# Reading a designed interface on a single-stranded DNA-binding protein

The target is the single-stranded DNA-binding protein from Aerococcus, possibly one domain of it.

Target sequence: MNQVACIGRLAVDVEIKEFANGNAVLNNLIAINRRNSQKQEADFIPIVAWNGTARLIAKYLEKGDELGLVGRIQSRRYENKAGHNQTAIEIVISDVTFLRKKVSDADKVMTIQVAKD

Starting binder sequence: SDLEELMEYSSRILRKLKKMGDSEAARLFLRSAASQIYEFASDGSSEDRSEADSFIRELEEEADQ

Structure prediction before any mutation:
């Protein structure tokens, strides 16, 4: 089993890249606040979304927005020009949950929406 | 080409991360983007891999500033 679920905020401007073959990718980081942190520290974890998931994130979310996600941890290696092996760790998103407050007379709505590939 | 567009896409995001002043977040993103770029280049020519190498080195040097 390789599965992770977390809630955090998008760290950088949301940009999607669409390729000629119809595939799309969205790269960002999720900022997750550390539990019991006295300095308001956050962990930044690279996230990757493909195709339908990428398009939903790009359509509905912006930098700083909160989201829930489910995905897989992926570890990749590459050799840089200095000849050193580098390890990249990222979450490949399979599902996104949007967190919204319910809109009332005061414009607040709390709704959880789940998006899948 | 799709590889060149992916490299430009990754560069734009990395530059925005650098402006935020969080060098660790930028470094983590760079590694993720680099692995993705090399994966795209693996289906191409030796020239594609060489182009990816040059690009990633430039980004690594910028990240160390």
């Amino acid at each position: 089993m390789n599965q992770v679920a977390c809630i955090g905020r998008l760290a950088v401007d949301v940009e999607i890249k669409e390729f000629a073959n119809g595939n799309a990718v969205l790269n960002n980081l999720i900022a997750i606040n550390r539990r019991n942190s006295q300095k308001q520290e956050a962990d930044f974890i690279p996230i990757v979304a493909w195709n339908g998931t990428a398009r939903l994130i790009a359509k509905y979310l912006e930098k700083g927005d909160e989201l829930g996600l489910v995905g897989r941890i992926q570890s990749r290696r590459y050799e840089n020009k200095a000849g050193h092996n580098q390890t990249a760790i990222e979450i490949v998103i399979s599902d996104v949950t949007f967190l919204r407050k319910k809109v009332s007379d005061a414009d607040k709505v709390m709704t959880i929406q789940v998006a899948k590939d | 080409s799709d590889l060149e567009e992916l490299m430009e896409y990754s560069s734009r995001i990395l530059r925005k991360l650098k402006k935020m002043g969080d060098s660790e977040a930028a470094r983590l993103f760079l590694r993720s983007a680099a692995s993705q770029i090399y994966e795209f280049a693996s289906d191409g020519s030796s020239e594609d891999r060489s182009e990816a190498d040059s690009f990633i080195r430039e980004l690594e040097e910028e990240a160390d500033q």

The structures and binding effects described here all come from computation; none has been measured.

## Between helix 1 and helix 2

The first design combines two substitutions in the binder, L to F at position 17 and F to H at position 29. In the parent sequence, L17 on helix 1 packs against the target's V12 and L29, while F29 on helix 2 packs against the target's N27 and L29. The pair is predicted to weaken binding greatly, so the parent sequence stays as it was. F17 keeps both of its old neighbors and adds N28, but H29 has no lasting contact with the target. A likely reason is that the more polar histidine gives up greasy contact beside L29, though the two changes cannot be separated here.

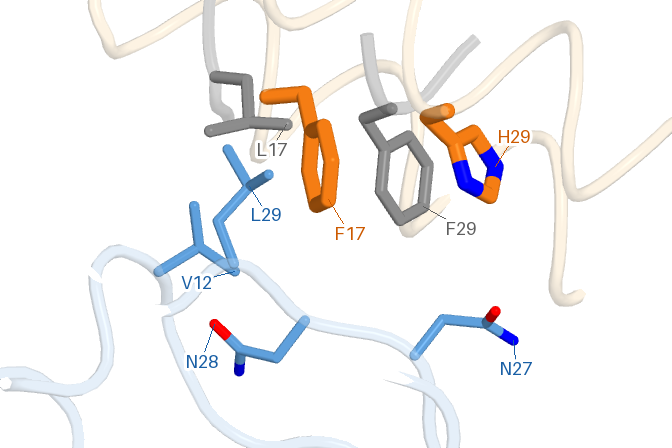
Close-up of L17F and F29H, with the old side chains in gray, the new ones in orange and target residues V12, N27, N28 and L29 in blue. Here and below, any dashes link polar atoms that lie close in one sampled model; only those that persist from model to model count as bonds in the text.

The next design changes S to E at position 35, on helix 2. S35 is a small side chain resting against the target's R76, an arginine that already forms a salt bridge with the binder's E39. This substitution is strongly disfavored by the calculation, and it is not kept. E35 still rests against R76 and even forms a salt bridge with it, so the contacts do not explain the loss. The lesson is that a new salt bridge in a model is no guarantee of better predicted binding.

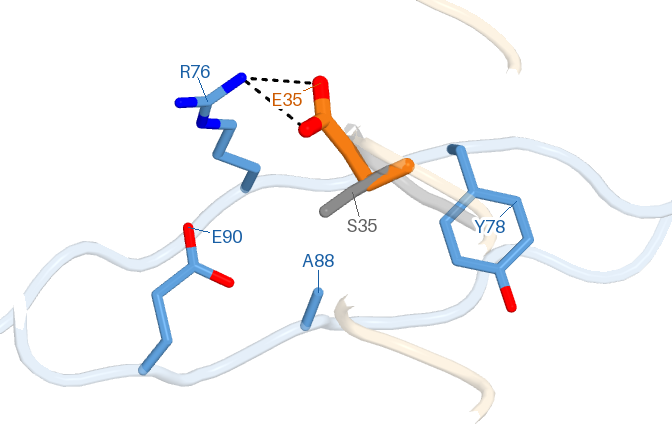
Close-up of S35E, with target residues R76, Y78, A88 and E90.

Two substitutions come together in the next design: L to A at position 17 and A to L at position 33. L17 again sits against the target's V12 and L29, and A33, on helix 2, has no steady contact with the target. Predicted affinity increases, and this double change becomes the new parent sequence. A17 keeps V12 but lets go of L29, while L33 now packs against the target's N27. One reading is that greasy surface gained at position 33 makes up for what is trimmed at 17, but the model does not say which substitution matters more.

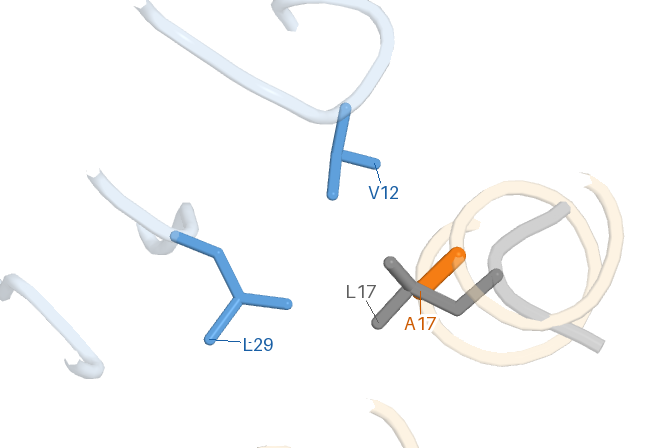
Close-up of L17A, with target residues V12 and L29.

The following design replaces A with R at position 17 and Q with A at position 36. In the parent sequence A17 packs against V12, and Q36, on helix 2, hydrogen-bonds to the target's N27. Together the changes are far less likely to bind, by the model, and the parent sequence is retained. Neither new side chain is placed with confidence. Alanine cannot make the hydrogen bond that glutamine made, and a long, charged arginine is probably a poor match for V12; how much each contributes is unknown.

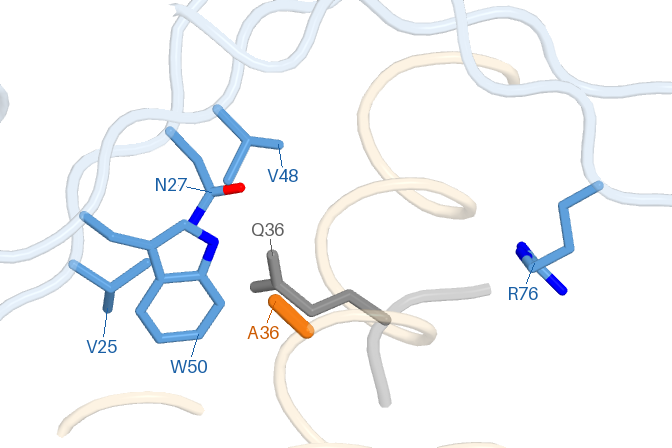
Close-up of Q36A, with target residues V25, N27, V48, W50 and R76.

Position 17 is then changed by itself, from A to I. The small A17 touches V12 and nothing else on the target. The substitution is predicted to be very harmful and is dropped. I17 does reach both V12 and L29, but elsewhere the binder's R12 no longer packs against the target's E15, and D22 no longer packs against F44. Perhaps the bulkier side chain crowds this spot and disturbs its surroundings, now that L33 is also present.

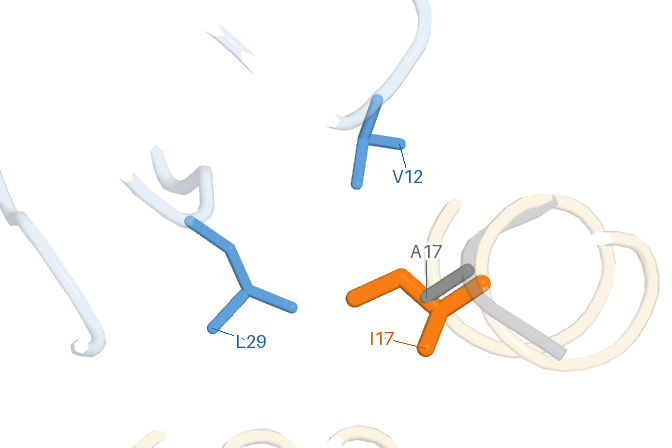
Close-up of A17I, with target residues V12 and L29.

## The outer face of helix 1

Now I is exchanged for T at position 13. I13 packs against the target's E15, an awkward pairing of a greasy side chain with a charged one. The calculation sees no real difference, and the parent sequence carries on unchanged. T13 makes only light contact with V12, D13, E15 and N27. Since the isoleucine had little greasy surface to cover here, its loss probably costs little.

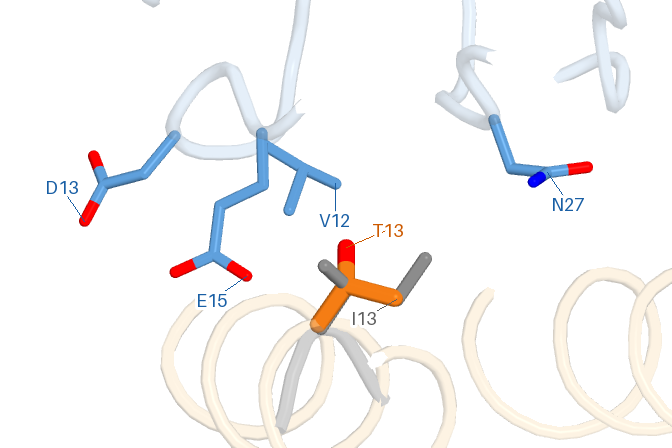
Close-up of I13T, with target residues V12, D13, E15 and N27.

At the start of helix 1, D is replaced by E at position 2. D2 packs against the target's F19, close to the binder's L6 and F40, which touch the same ring. Predicted affinity is essentially unchanged, and the aspartate stays. E2 keeps F19, adds A20 and hydrogen-bonds to the backbone of A20, while E5 loses its packing on K17 and L6 its packing on F19. The two acids share the same charge and differ by little in length, which may be why the model treats them alike.

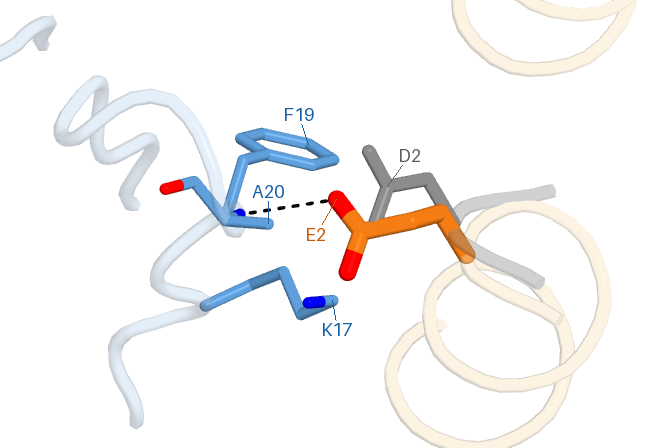
Close-up of D2E, with target residues K17, F19 and A20.

## The outer face of helix 2

The next design swaps charge, R to E at position 31. R31 hydrogen-bonds to the target's Q86 and packs against A88. The substitution is predicted to strengthen binding, and E31 enters the parent sequence. It gives up both of those partners and packs against the target's Y78 instead. On contacts alone this looks like an even trade at best, so the reason for the gain remains open.

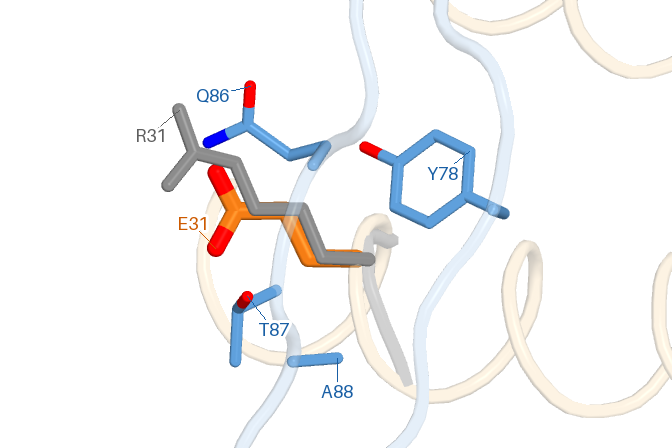
Close-up of R31E, with target residues Y78, Q86, T87 and A88.

Two neighboring parts of helix 2 change next, A to V at position 25 and S to L at position 32. A25 packs against the target's F44; S32 packs against P46 and hydrogen-bonds to E90. The design is predicted to bind much more weakly, and neither change is carried forward. V25 adds contact with L29, and L32 touches N27, P46, V48 and E90, so there is more packing than before. What disappears is the hydrogen bond to E90, which leucine cannot make. That may leave the acid poorly satisfied, although the valine could share the blame.

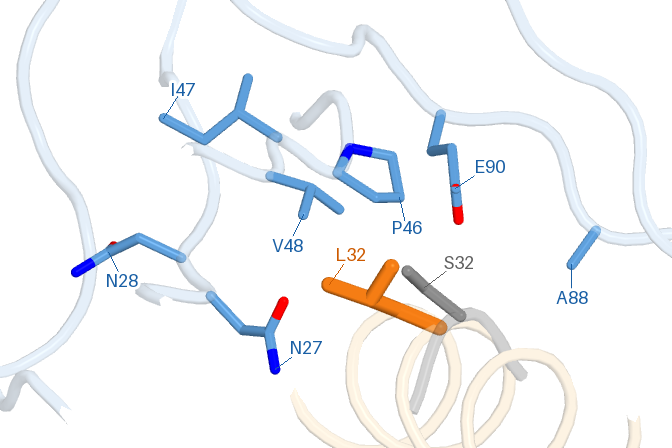
Close-up of S32L, with target residues N27, N28, P46, I47, V48, A88 and E90.

Position 29 now goes from F to Y, a change of one hydroxyl group. In the current parent sequence F29 packs against the target's V12, N27, N28 and L29. This single substitution is disfavored by the calculation, and the phenylalanine remains. Y29 gains a hydrogen bond to the backbone of N27 and holds on to N27, N28 and L29, but contact with V12 is lost. The added polar group probably sits less well in a partly greasy pocket, and its hydrogen bond does not make up the difference.

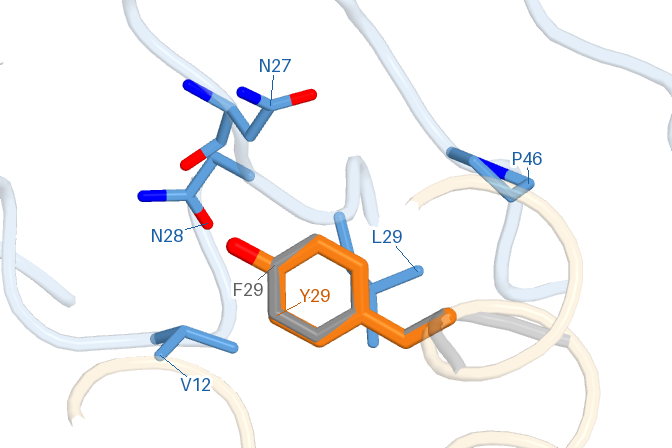
Close-up of F29Y, with target residues V12, N27, N28, L29 and P46.

## Helix 3, the loop and Y9

On helix 3, E becomes S at position 60. E60 hydrogen-bonds to the target's Y78, packs against N80 and K81, and hydrogen-bonds to the backbone of K81. Predicted affinity decreases, and the glutamate is kept. S60 makes no steady contact with the target at all. The plain inference is that serine is too short to replace what the longer side chain does here.

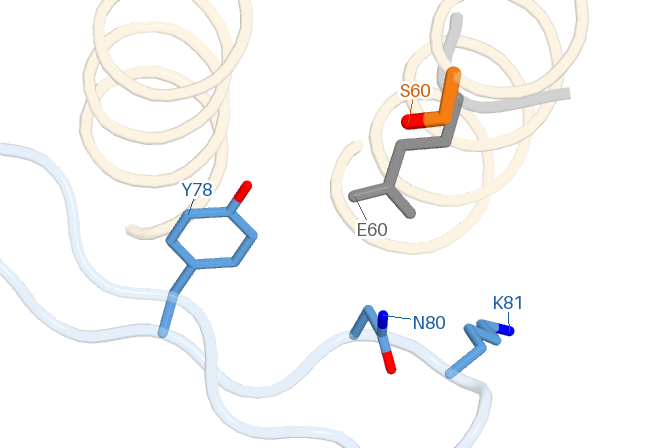
Close-up of E60S, with target residues Y78, N80 and K81.

In the loop between helices 1 and 2, D is changed to N at position 22. D22 makes light contact with the target's F44. The model finds the substitution harmless but no improvement, so the aspartate stays. N22 touches F44 just as lightly. With no charged partner on the target, removing the charge would be expected to matter little.

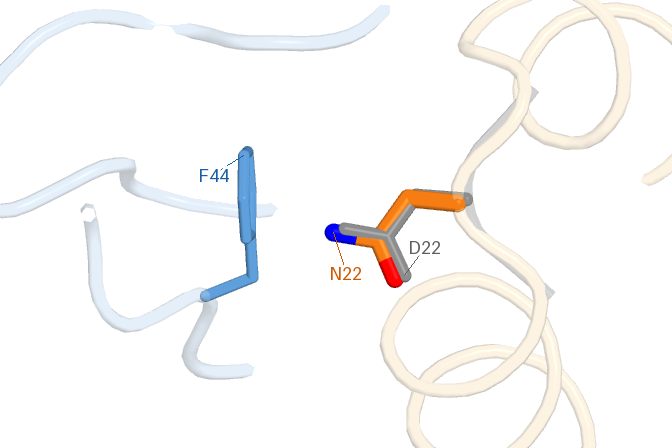
Close-up of D22N, with target residue F44.

Back on helix 1, Y is replaced by T at position 9. Y9 hydrogen-bonds to the backbone of the target's E15 and N27, and its ring packs against E15, I16 and K17. The shorter version is less likely to bind, by the model, and it is set aside. T9 has only slight contact with E15 and K17. Losing both the ring and its hydrogen bonds is a sufficient explanation, even though D2 picks up a salt bridge with K17 nearby.

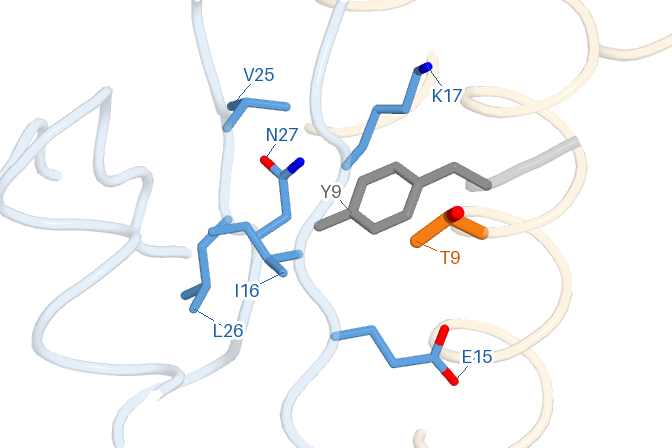
Close-up of Y9T, with target residues E15, I16, K17, V25, L26 and N27.

## Around Y78 and K81

The next substitution is L to F at position 30, on helix 2. L30 lies near the target's Y78 but has little contact with it. Binding is predicted to stay about level, and the parent sequence does not change. F30 does pack against Y78, one aromatic ring on another. However, the binder's I56 gives up its packing on Y78 and E60 its hydrogen bond there, which may cancel the benefit.

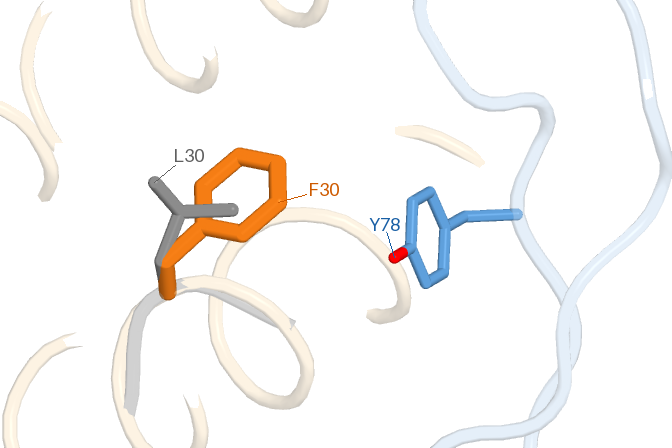
Close-up of L30F, with target residue Y78.

Four substitutions are then made at once: I to Q at position 13, L to F at position 30, D to G at position 43 and S to R at position 54. I13 packs against E15, L30 scarcely meets Y78, and D43 and S54 have no steady contact with the target. The combination is favored by the calculation and becomes the new parent sequence. Q13 now hydrogen-bonds to the backbone of N27, and F30 packs against Y78, while G43 and R54 still have no steady target contact. A polar side chain at 13 plausibly suits its polar surroundings, but F30 by itself made no clear difference, and the gain cannot be assigned to any one change.

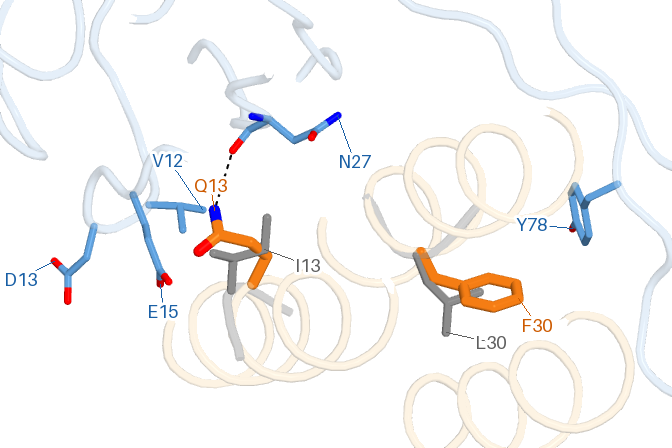
Close-up of I13Q and L30F, with target residues V12, D13, E15, N27 and Y78.

Another group of four follows: Y to H at position 9, R to E at position 27, A to T at position 34 and E to K at position 61. Y9 holds the backbone of E15 and N27; R27 hydrogen-bonds to Y78; A34 packs against Y78; and E61 packs against K81 and forms a salt bridge with it. Together they are predicted to weaken binding severely, and none is carried forward. H9 keeps some contact with E15 and K17 and hydrogen-bonds to N27, but E27 and K61 have no steady contact and T34 very little. Reversing the charge at 61 removes an attraction to K81, one likely cost among several.

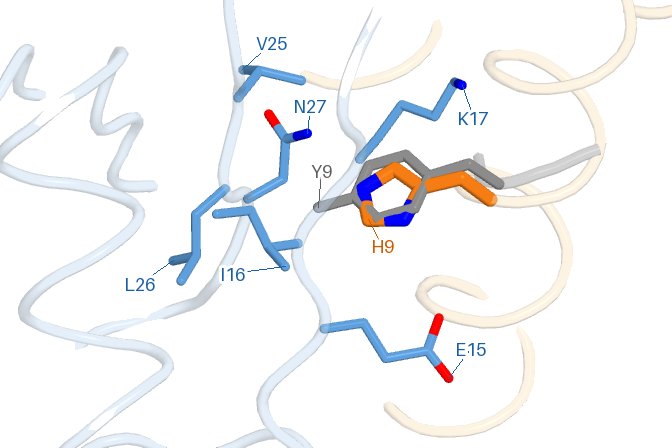
Close-up of Y9H, with target residues E15, I16, K17, V25, L26 and N27.

Position 60 is revisited, this time from E to Q. E60 packs against N80 and K81 and hydrogen-bonds to the backbone of K81. Predicted affinity barely moves, and E60 remains. Q60 keeps the backbone hydrogen bond and the packing on K81, though not on N80. Glutamine matches glutamate in length but has no charge, so reach and polarity seem to count for more here than charge.

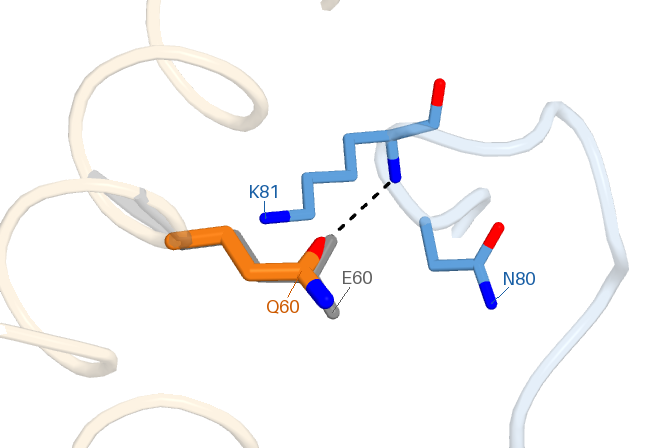
Close-up of E60Q, with target residues N80 and K81.

Near the end of helix 2, Y is exchanged for M at position 38. Y38 packs against the target's R77 and Y78. The substitution is predicted to be neutral, and the tyrosine is retained. M38 still packs against Y78 but not R77. A flexible, greasy side chain can apparently cover Y78 about as well as a ring does.

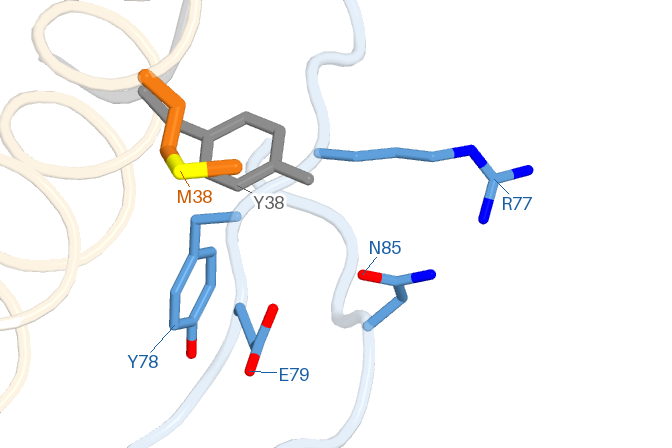
Close-up of Y38M, with target residues R77, Y78, E79 and N85.

The overall best is therefore the design that brought in Q13, F30, G43 and R54 on top of A17, L33 and E31. It is predicted to bind far more strongly than the starting sequence.

Final binder sequence: SDLEELMEYSSRQLRKAKKMGDSEAARLFFESLASQIYEFASGGSSEDRSEADRFIRELEEEADQ

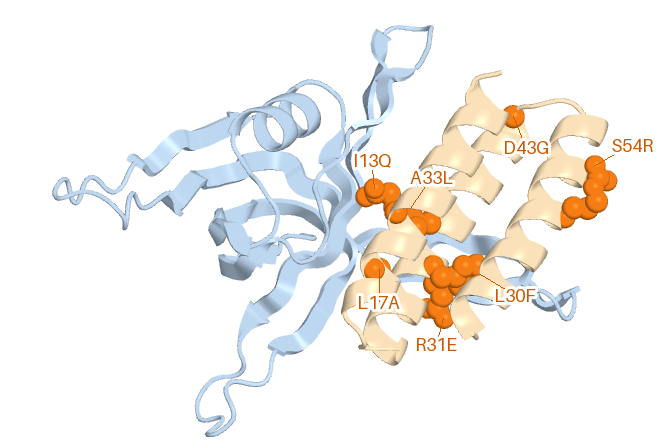
The whole final complex, with the target in pale blue, the binder in pale orange and the side chains that differ from the start as orange spheres.

## What this target wants from a binder

The predictions favor a greasy core between helices 1 and 2. Position 29 should be phenylalanine, facing V12, N27, N28 and L29: tyrosine is worse by itself, and histidine appears in a failing pair. Position 17 should stay small when L33 is present, since isoleucine there is strongly disfavored.

Around that core, polar side chains need the right reach. Y9 holds the target's backbone at E15 and N27, and threonine is too small to replace it. Position 60 needs a long polar side chain near K81, either glutamate or glutamine, but not serine. S32 and Q36 offer hydrogen bonds to E90 and N27 that are probably worth keeping, though each was changed only alongside another residue. Acids suit the basic residues: E5 pairs with K17, E39 with R76, and E61 with K81, although the first two were never varied.

Other positions are more forgiving. Aspartate and glutamate are equivalent at 2, as are aspartate and asparagine at 22, and tyrosine and methionine at 38. At 31, glutamate is favored over arginine, for reasons the contacts leave unclear.

What to avoid is adding bulk or charge simply to collect contacts. E35 gained a salt bridge and I17 gained a greasy neighbor, yet both are predicted to be much worse.